# Exploring a minibinder against a DUF3011 protein

A tyrosine in a loop marks this site on a DUF3011 domain-containing protein from Pseudomonadota. The nearby strands carry a tryptophan among polar and charged residues.

Target sequence: MKWTIGIAILLASQFAAADYYSSLDDDTCWDARNSGGAPCMVVHNTKWSQYSKGNFIVTYRNSCNNRIYARFCNERKDGSEDCGASGIGAGKTKSWSTSNANGRYSYRSIGVERGSKDWVCSGKVSGWHD

Starting minibinder, 75 residues: SLSPEARAAGEKAYREMLPAYARRNGLPVEQVDMAAFRRYVNDYALNQLPDGLDDEPPFDQDKVFALALLLRELQ

Predicted structure:
């Protein structure tokens, strides 16, 4: 993963929506959309855990017919981020939860599964299907 | 001890997760190793499962937390 992508995940989740819409490639990797034109990756729900105090839960849904790849971060009370990445199957959800959270979060689509090709927007992600 | 609400949430997750776990492992439910299932539930709750191994619909994360607590009581 290039340093630009790591930096861009923090800054570009606020900025990536504008860049994403203005600089789309043919694969629509950063702005994968369903047949209705809506983004594939959407926030389905956010909540504080009822059973694990201080744990903040964000649930994402893939509204598209193809698997997407997602990066998501929850901020902790000390300002650090707890980040993960995951594929999300067509029509499925994925939750990311973080202890000692402050309720802030960020996310982005980082790839789309296509035919015989399986890649992230900046290139194929090693290890996603190991 | 768990509240009635937490027990109900954990029991709902149990009813969904155990058969899915059994199917994933090619076992009838009655042959599932319960120690292994408890580890799976804990790993799910802690975001420790490898990406791409989930062949079933995702489970409600907060109910999975409740199940993890319920299974700790049973140990």
């Amino acid at each position: 993963m290039k340093w630009t992508i790591g930096i861009a995940i923090l800054l570009a989740s606020q900025f990536a929506a504008a860049d994403y819409y203005s600089s789309l490639d043919d694969d629509t990797c950063w702005d994968a959309r369903n047949s209705g034109g809506a983004p594939c990756m959407v926030v389905h729900n956010t909540k504080w855990s009822q059973y694990s105090k201080g744990n903040f839960i964000v649930t994402y849904r893939n509204s598209c017919n193809n698997r997407i790849y997602a990066r998501f971060c929850n901020e902790r009370k000390d300002g650090s981020e707890d980040c993960g990445a995951s594929g999300i199957g067509a029509g499925k959800t994925k939750s990311w939860s973080t202890s000692n959270a402050n309720g802030r979060y960020s996310y982005r689509s980082i790839g789309v599964e296509r035919g015989s090709k399986d890649w992230v927007c900046s290139g194929k992600v090693s290890g996603w299907h190991d | 001890s768990l509240s009635p609400e937490a027990r109900a949430a954990g029991e709902k997750a149990y009813r969904e997760m155990l058969p899915a776990y059994a199917r994933r492992n090619g076992l009838p439910v009655e042959q599932v190793d319960m120690a292994a299932f408890r580890r799976y539930v804990n790993d799910y709750a802690l975001n420790q499962l490898p990406d791409g191994l989930d062949d079933e619909p995702p489970f409600d994360q907060d109910k999975v937390f409740a199940l993890a607590l319920l299974l700790r009581e049973l140990q």

All structures and binding effects here are computed predictions, with no experimental measurements behind them.

At the start, binder A6, A9, A66 and L69 gather around that tyrosine, target Y51. Binder Q61, D62 and F65 lie against target I57, and binder N47 meets target W96. Each mutant alters the reference, the best binder so far.

## Mutant 1

Is binding worse with D to G at position 51 and A to E at position 66?

Prediction: Yes, far worse, and no reliable pose emerges. In the reference, binder loop residue D51 hydrogen-bonds to target S86 and G87, while binder A66 rests on target Y51. Losing those bonds or pushing a charge against the ring could each be responsible.

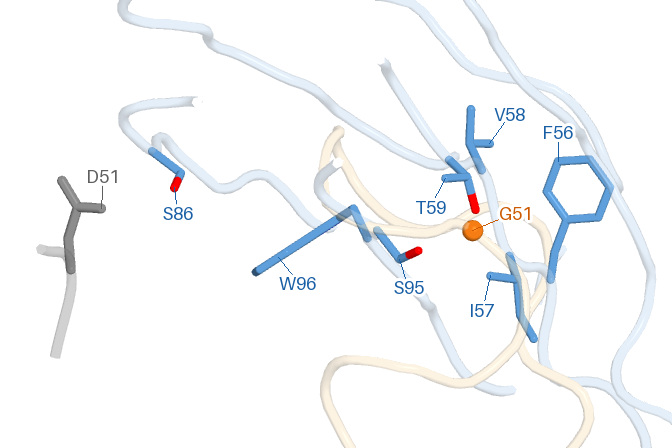
D to G at position 51, overlaid on the reference pose near target S86 and W96, with the old side chain gray, the new orange and target residues blue. Each close-up shows one of several predicted models, with close polar atoms joined by dashes; only those that persist from model to model count as bonds in the text.

## Mutant 2

Do N to R at position 47 and L to D at position 53 improve, impair or maintain binding?

Prediction: They likely maintain it, so the reference stays. In helix 2, the arginine keeps asparagine's contacts with target W96 and S97. It adds a salt bridge to target D82 but approaches the positive target R76, which may cancel the benefit. Binder position 53 has no lasting contact either way.

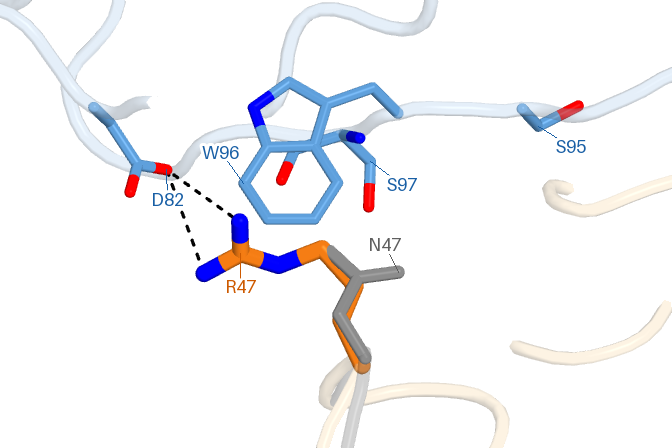
N to R at position 47, beside target D82, W96 and S97.

## Mutant 3

How does F to I at position 65 alter recognition of the target?

Prediction: Recognition improves, and this becomes the reference. The phenylalanine in helix 3 presses against target S49, S52, N55, I57 and S97, which isoleucine only grazes. Elsewhere, binder D54 gains a salt bridge to target R67. A smaller side chain may let the binder settle more comfortably.

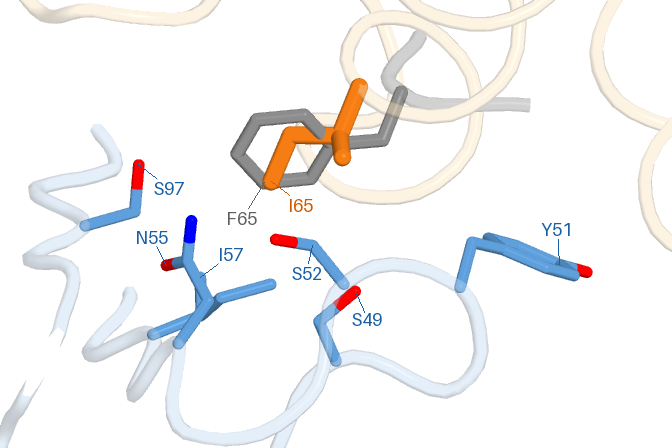
F to I at position 65, among target S49, S52, N55, I57 and S97.

## Mutant 4

Are L to E at position 49 and D to G at position 55 bad news for binding?

Prediction: No, neither good nor bad, and neither is kept. Binder loop position 49 stays unengaged. Glycine gives up binder D55's salt bridge to target R67 and merely brushes target K92, suggesting that this bridge is dispensable.

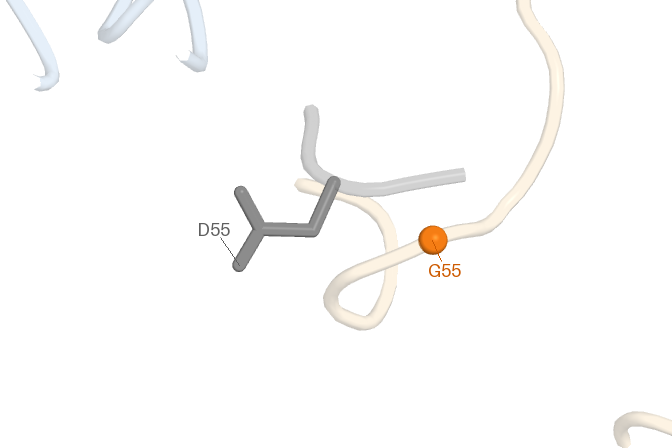
D to G at position 55, with the old binder overlaid on the new pose.

## Mutant 5

Do L to K at position 46 and D to G at position 55 improve affinity?

Prediction: No, affinity is steady and the reference stands. Neither leucine nor lysine at binder position 46, in helix 2, engages the target consistently here. Binder D55's bridge to target R67 again disappears without apparent cost.

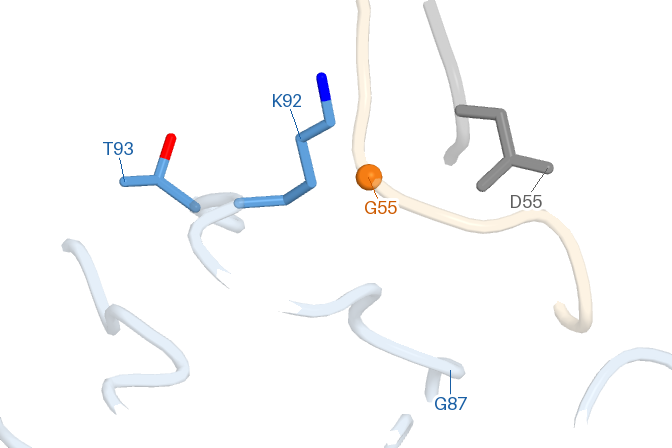
D to G at position 55 near target G87, K92 and T93, with the old binder overlaid on the new pose.

## Mutant 6

Does a mutant with N to R at position 47 and G to D at position 52 bind worse than the reference?

Prediction: Yes, worse. Arginine stays against target W96 but loses the hydrogen bond to target S97's backbone. The new loop aspartate pairs with target R67, while binder D54 and D55 lose their bridges to it. The added acid seems to compete for an occupied partner.

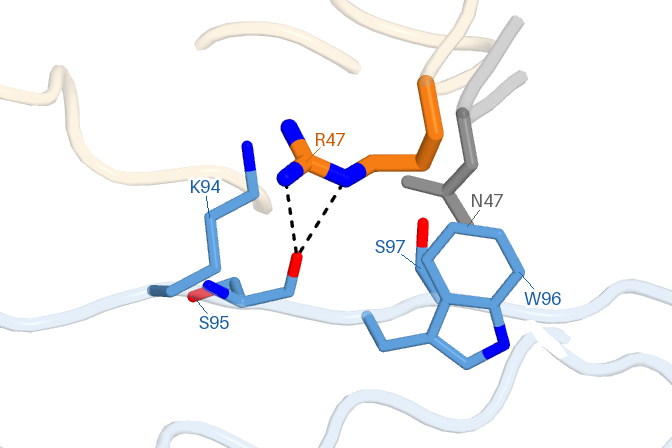
N to R at position 47, beside target K94, W96 and S97.

## Mutant 7

Would A to F at position 66 and L to F at position 69 improve, impair or maintain binding?

Prediction: They likely impair it severely, leaving the binder's placement uncertain. Both original helix 3 residues nestle against target Y51. Two bulky rings probably overcrowd that space, though their effects cannot be separated.

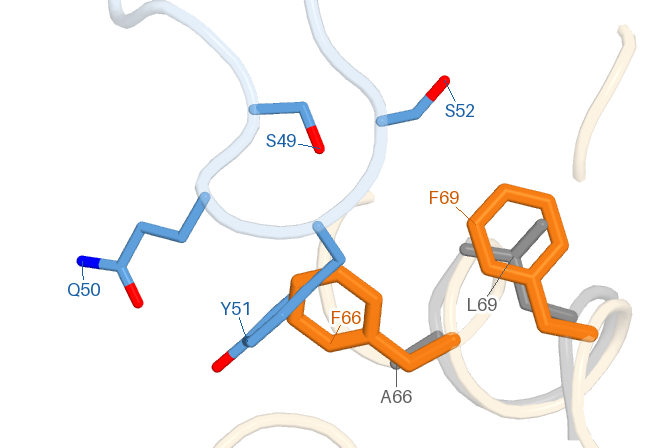
A to F at position 66 and L to F at position 69, overlaid on the reference pose near target Y51 and S52.

## Mutant 8

What do D to Y at position 54 and D to F at position 62 do to recognition?

Prediction: Recognition worsens greatly, with no dependable pose. In the reference, binder D54 pairs with target R67, while binder D62 pairs with target K47 and hydrogen-bonds to target S49 and Q50. The aromatic replacements remove both charges and add bulk, plausibly spoiling these polar contacts.

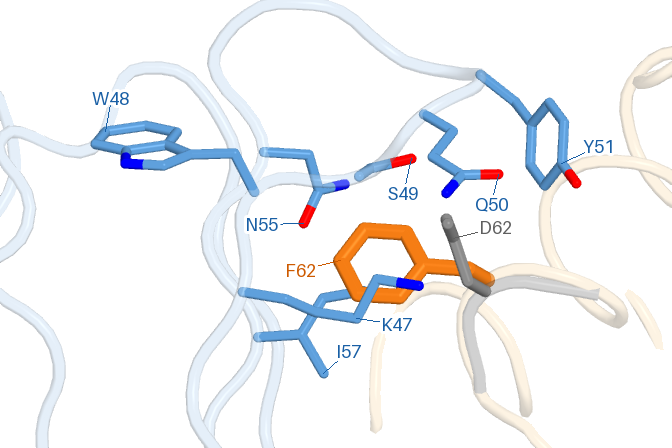
D to F at position 62, overlaid on the reference pose near target K47, S49 and Q50.

## Mutant 9

Is it bad news for binding to combine L to K at position 46 with Q to G at position 48?

Prediction: No, it is very good news, and this far better mutant becomes the reference. The pose shifts, engaging both previously idle positions. Lysine forms a salt bridge with target D82, lies against target W96 and hydrogen-bonds with target S97. The loop glycine's backbone bonds to target S95, and binder D51 takes over target R67 from binder D54 and D55.

The same lysine finds no partner in mutant 5, so a flexible glycine nearby may be what lets it reach.

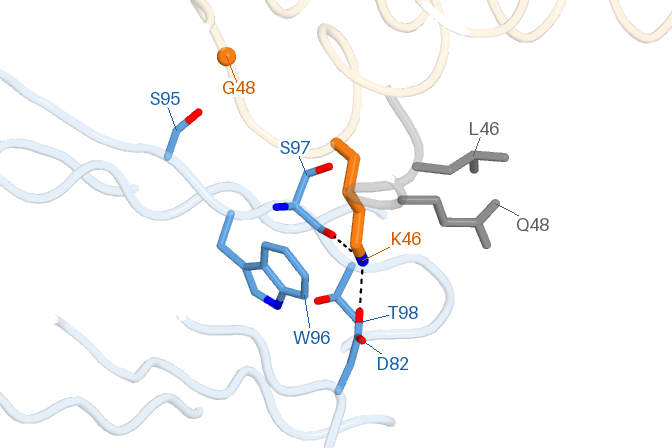
L to K at position 46 and Q to G at position 48, with target D82, S95, W96 and S97.

## Mutant 10

Does I to H at position 65 improve affinity?

Prediction: No, affinity drops. Isoleucine now rests on target I57. Histidine adds hydrogen bonds to target S49 and S97, but binder Q61 and D62 lose theirs to target S95 and S49, respectively. Like phenylalanine, it touches more and fares worse, suggesting that rings fit awkwardly here.

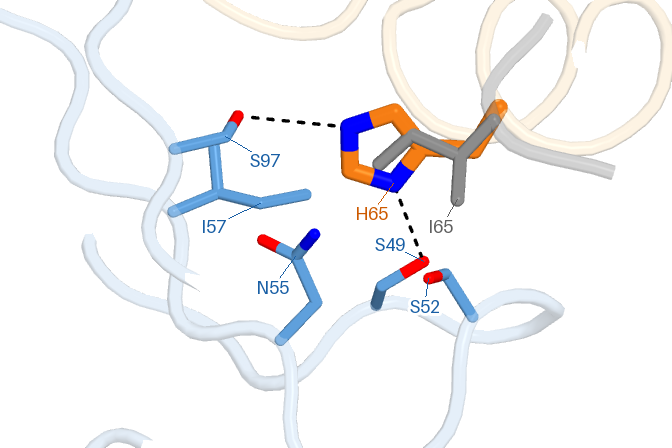
I to H at position 65, among target S49, I57 and S97.

## Mutant 11

Is binding worse with K to W at position 46?

Prediction: Yes, far worse. Tryptophan keeps a backbone hydrogen bond with target S97 and reaches target S99, but gives up the bridge to target D82 and the contact with target W96. A large neutral ring apparently cannot replace a slender, positively charged chain.

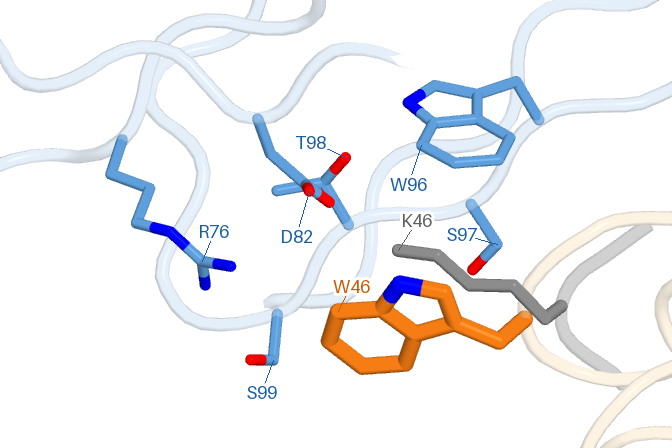
K to W at position 46, near target D82, W96, S97 and S99.

## Mutant 12

Is Q to Y at position 61 expected to improve, impair or maintain binding?

Prediction: It likely impairs binding. The helix 3 glutamine hydrogen-bonds to target S95. Tyrosine instead bonds to target S97 and spreads across target I57, S95 and S97. These contacts do not readily explain the decline.

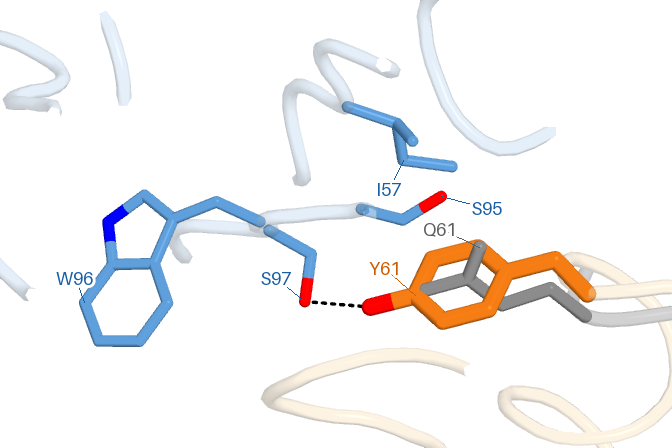
Q to Y at position 61, beside target I57, S95 and S97.

## Mutant 13

How do L to Q at position 49 and K to L at position 63 alter recognition?

Prediction: Recognition improves, and both changes enter the reference. Unlike the leucine it replaces, binder Q49 hydrogen-bonds to target K94 through its backbone. Binder position 63, in helix 3, only skims target Y51 either way. Binder D51 and D54 gain contacts with target G87 and K92, hinting at a better-seated loop, but neither change can be credited alone.

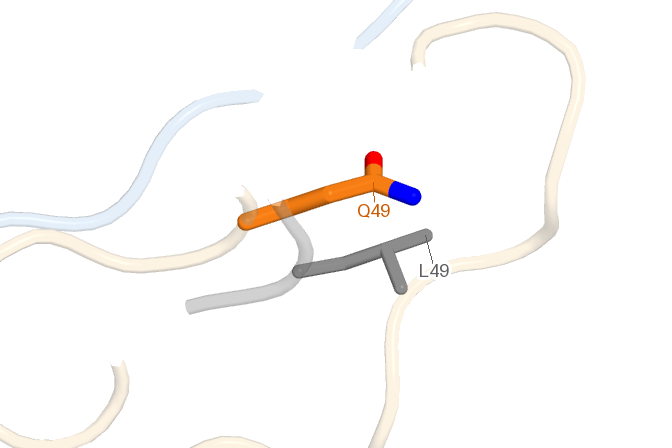
L to Q at position 49 of the binder.

## Mutant 14

Do D to Y at position 54 and P to Y at position 58 spell bad news for binding?

Prediction: Yes, binding weakens. Binder D54 pairs with target R67 and contacts target K92, while its replacement holds neither. Binder loop position 58 remains at the fringe of target T93, making the lost aspartate the likelier cause.

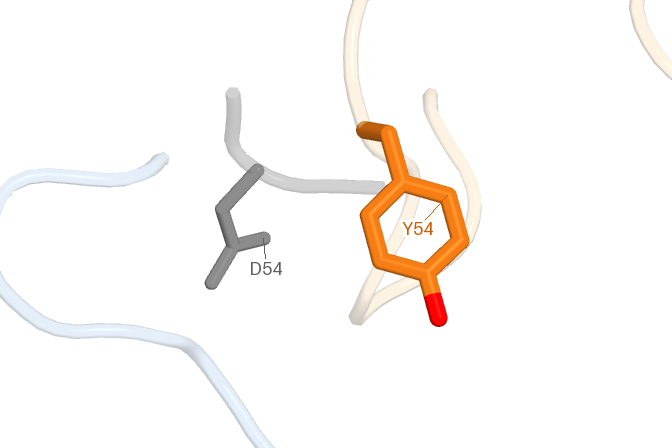
D to Y at position 54, with the old binder overlaid on the new pose.

## Mutant 15

Does affinity improve with D to A at position 62 and L to M at position 69?

Prediction: No, it drops sharply. Alanine still touches target Y51 but loses aspartate's bonds to target K47, S49 and Q50. Methionine preserves leucine's contacts with target Y51 and S52. The missing aspartate is therefore the main suspect, even though binder D60 picks up target K47.

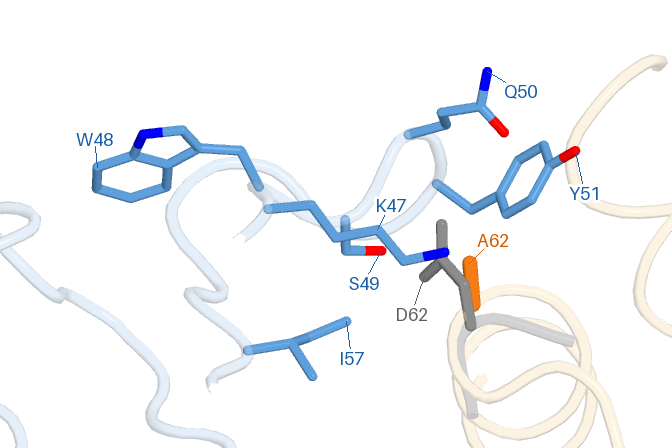
D to A at position 62, near target K47, S49, Q50 and Y51.

## Mutant 16

Does K to L at position 46 make binding worse?

Prediction: Yes, far worse. Restoring leucine removes the bridge to target D82 and leaves only glancing contact with target W96 and S97. Binder G48 is still present, so this isolates the lysine's importance in this setting.

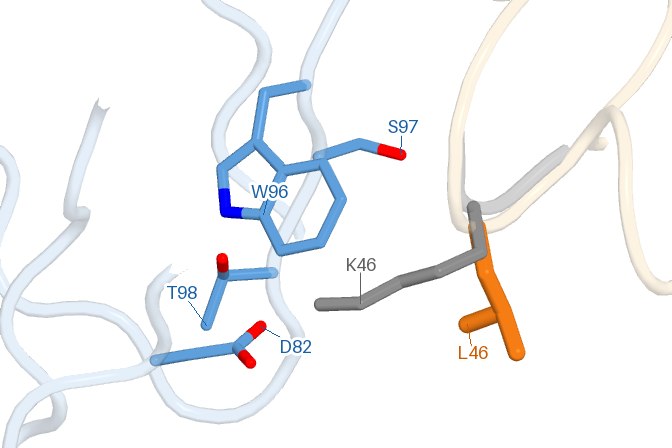
K to L at position 46, beside target D82, W96 and S97.

## Mutant 17

Do A to S at position 9 and K to D at position 46 improve, impair or maintain binding?

Prediction: They likely impair it greatly. The helix 1 serine keeps alanine's contact with target Y51 and adds a hydrogen bond. Aspartate loses lysine's hold on target D82 and W96 and scarcely reaches target S97. Losing the positive charge probably dominates, perhaps compounded by repulsion from target D82.

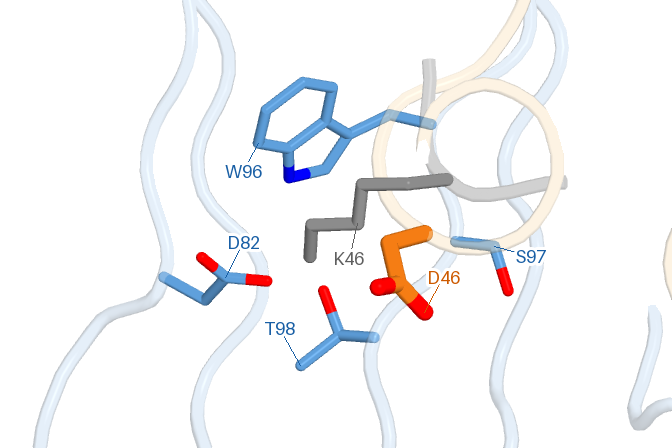
K to D at position 46, beside target D82, W96 and S97.

## Which design comes out best?

Mutant 13 is predicted to bind far better than the start, with a confidently modelled interface. It carries L to K at position 46, Q to G at position 48, L to Q at position 49, K to L at position 63 and F to I at position 65.

Final sequence: SLSPEARAAGEKAYREMLPAYARRNGLPVEQVDMAAFRRYVNDYAKNGQPDGLDDEPPFDQDLVIALALLLRELQ

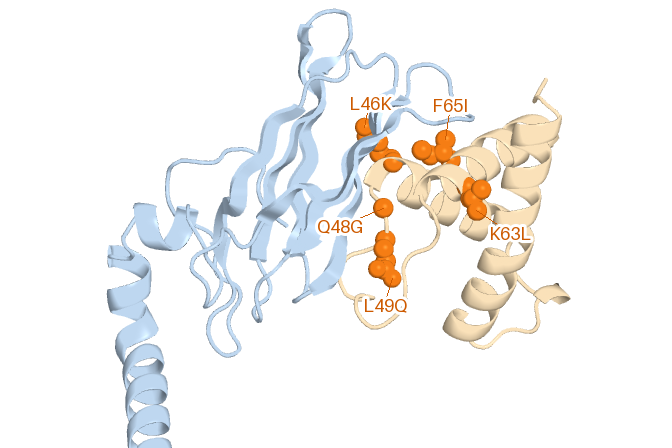
The final complex, with the target pale blue, the binder pale orange and side chains that differ from the start as orange spheres.

## What does this target want from a binder?

The predictions favor two charged anchors: lysine at binder position 46, lying along target W96 to reach target D82, and aspartate at position 62, meeting target K47, S49 and Q50. Between them, they favor a loop with glycine at 48, backbone bonds to the target's strand, and aspartates at 51 and 54 facing target R67.

They also favor modest nonpolar side chains, with binder I65 against target I57 and binder A66 and L69 around target Y51. They argue against replacing either anchor, placing rings at binder positions 61 or 65, or enlarging 66 and 69 together.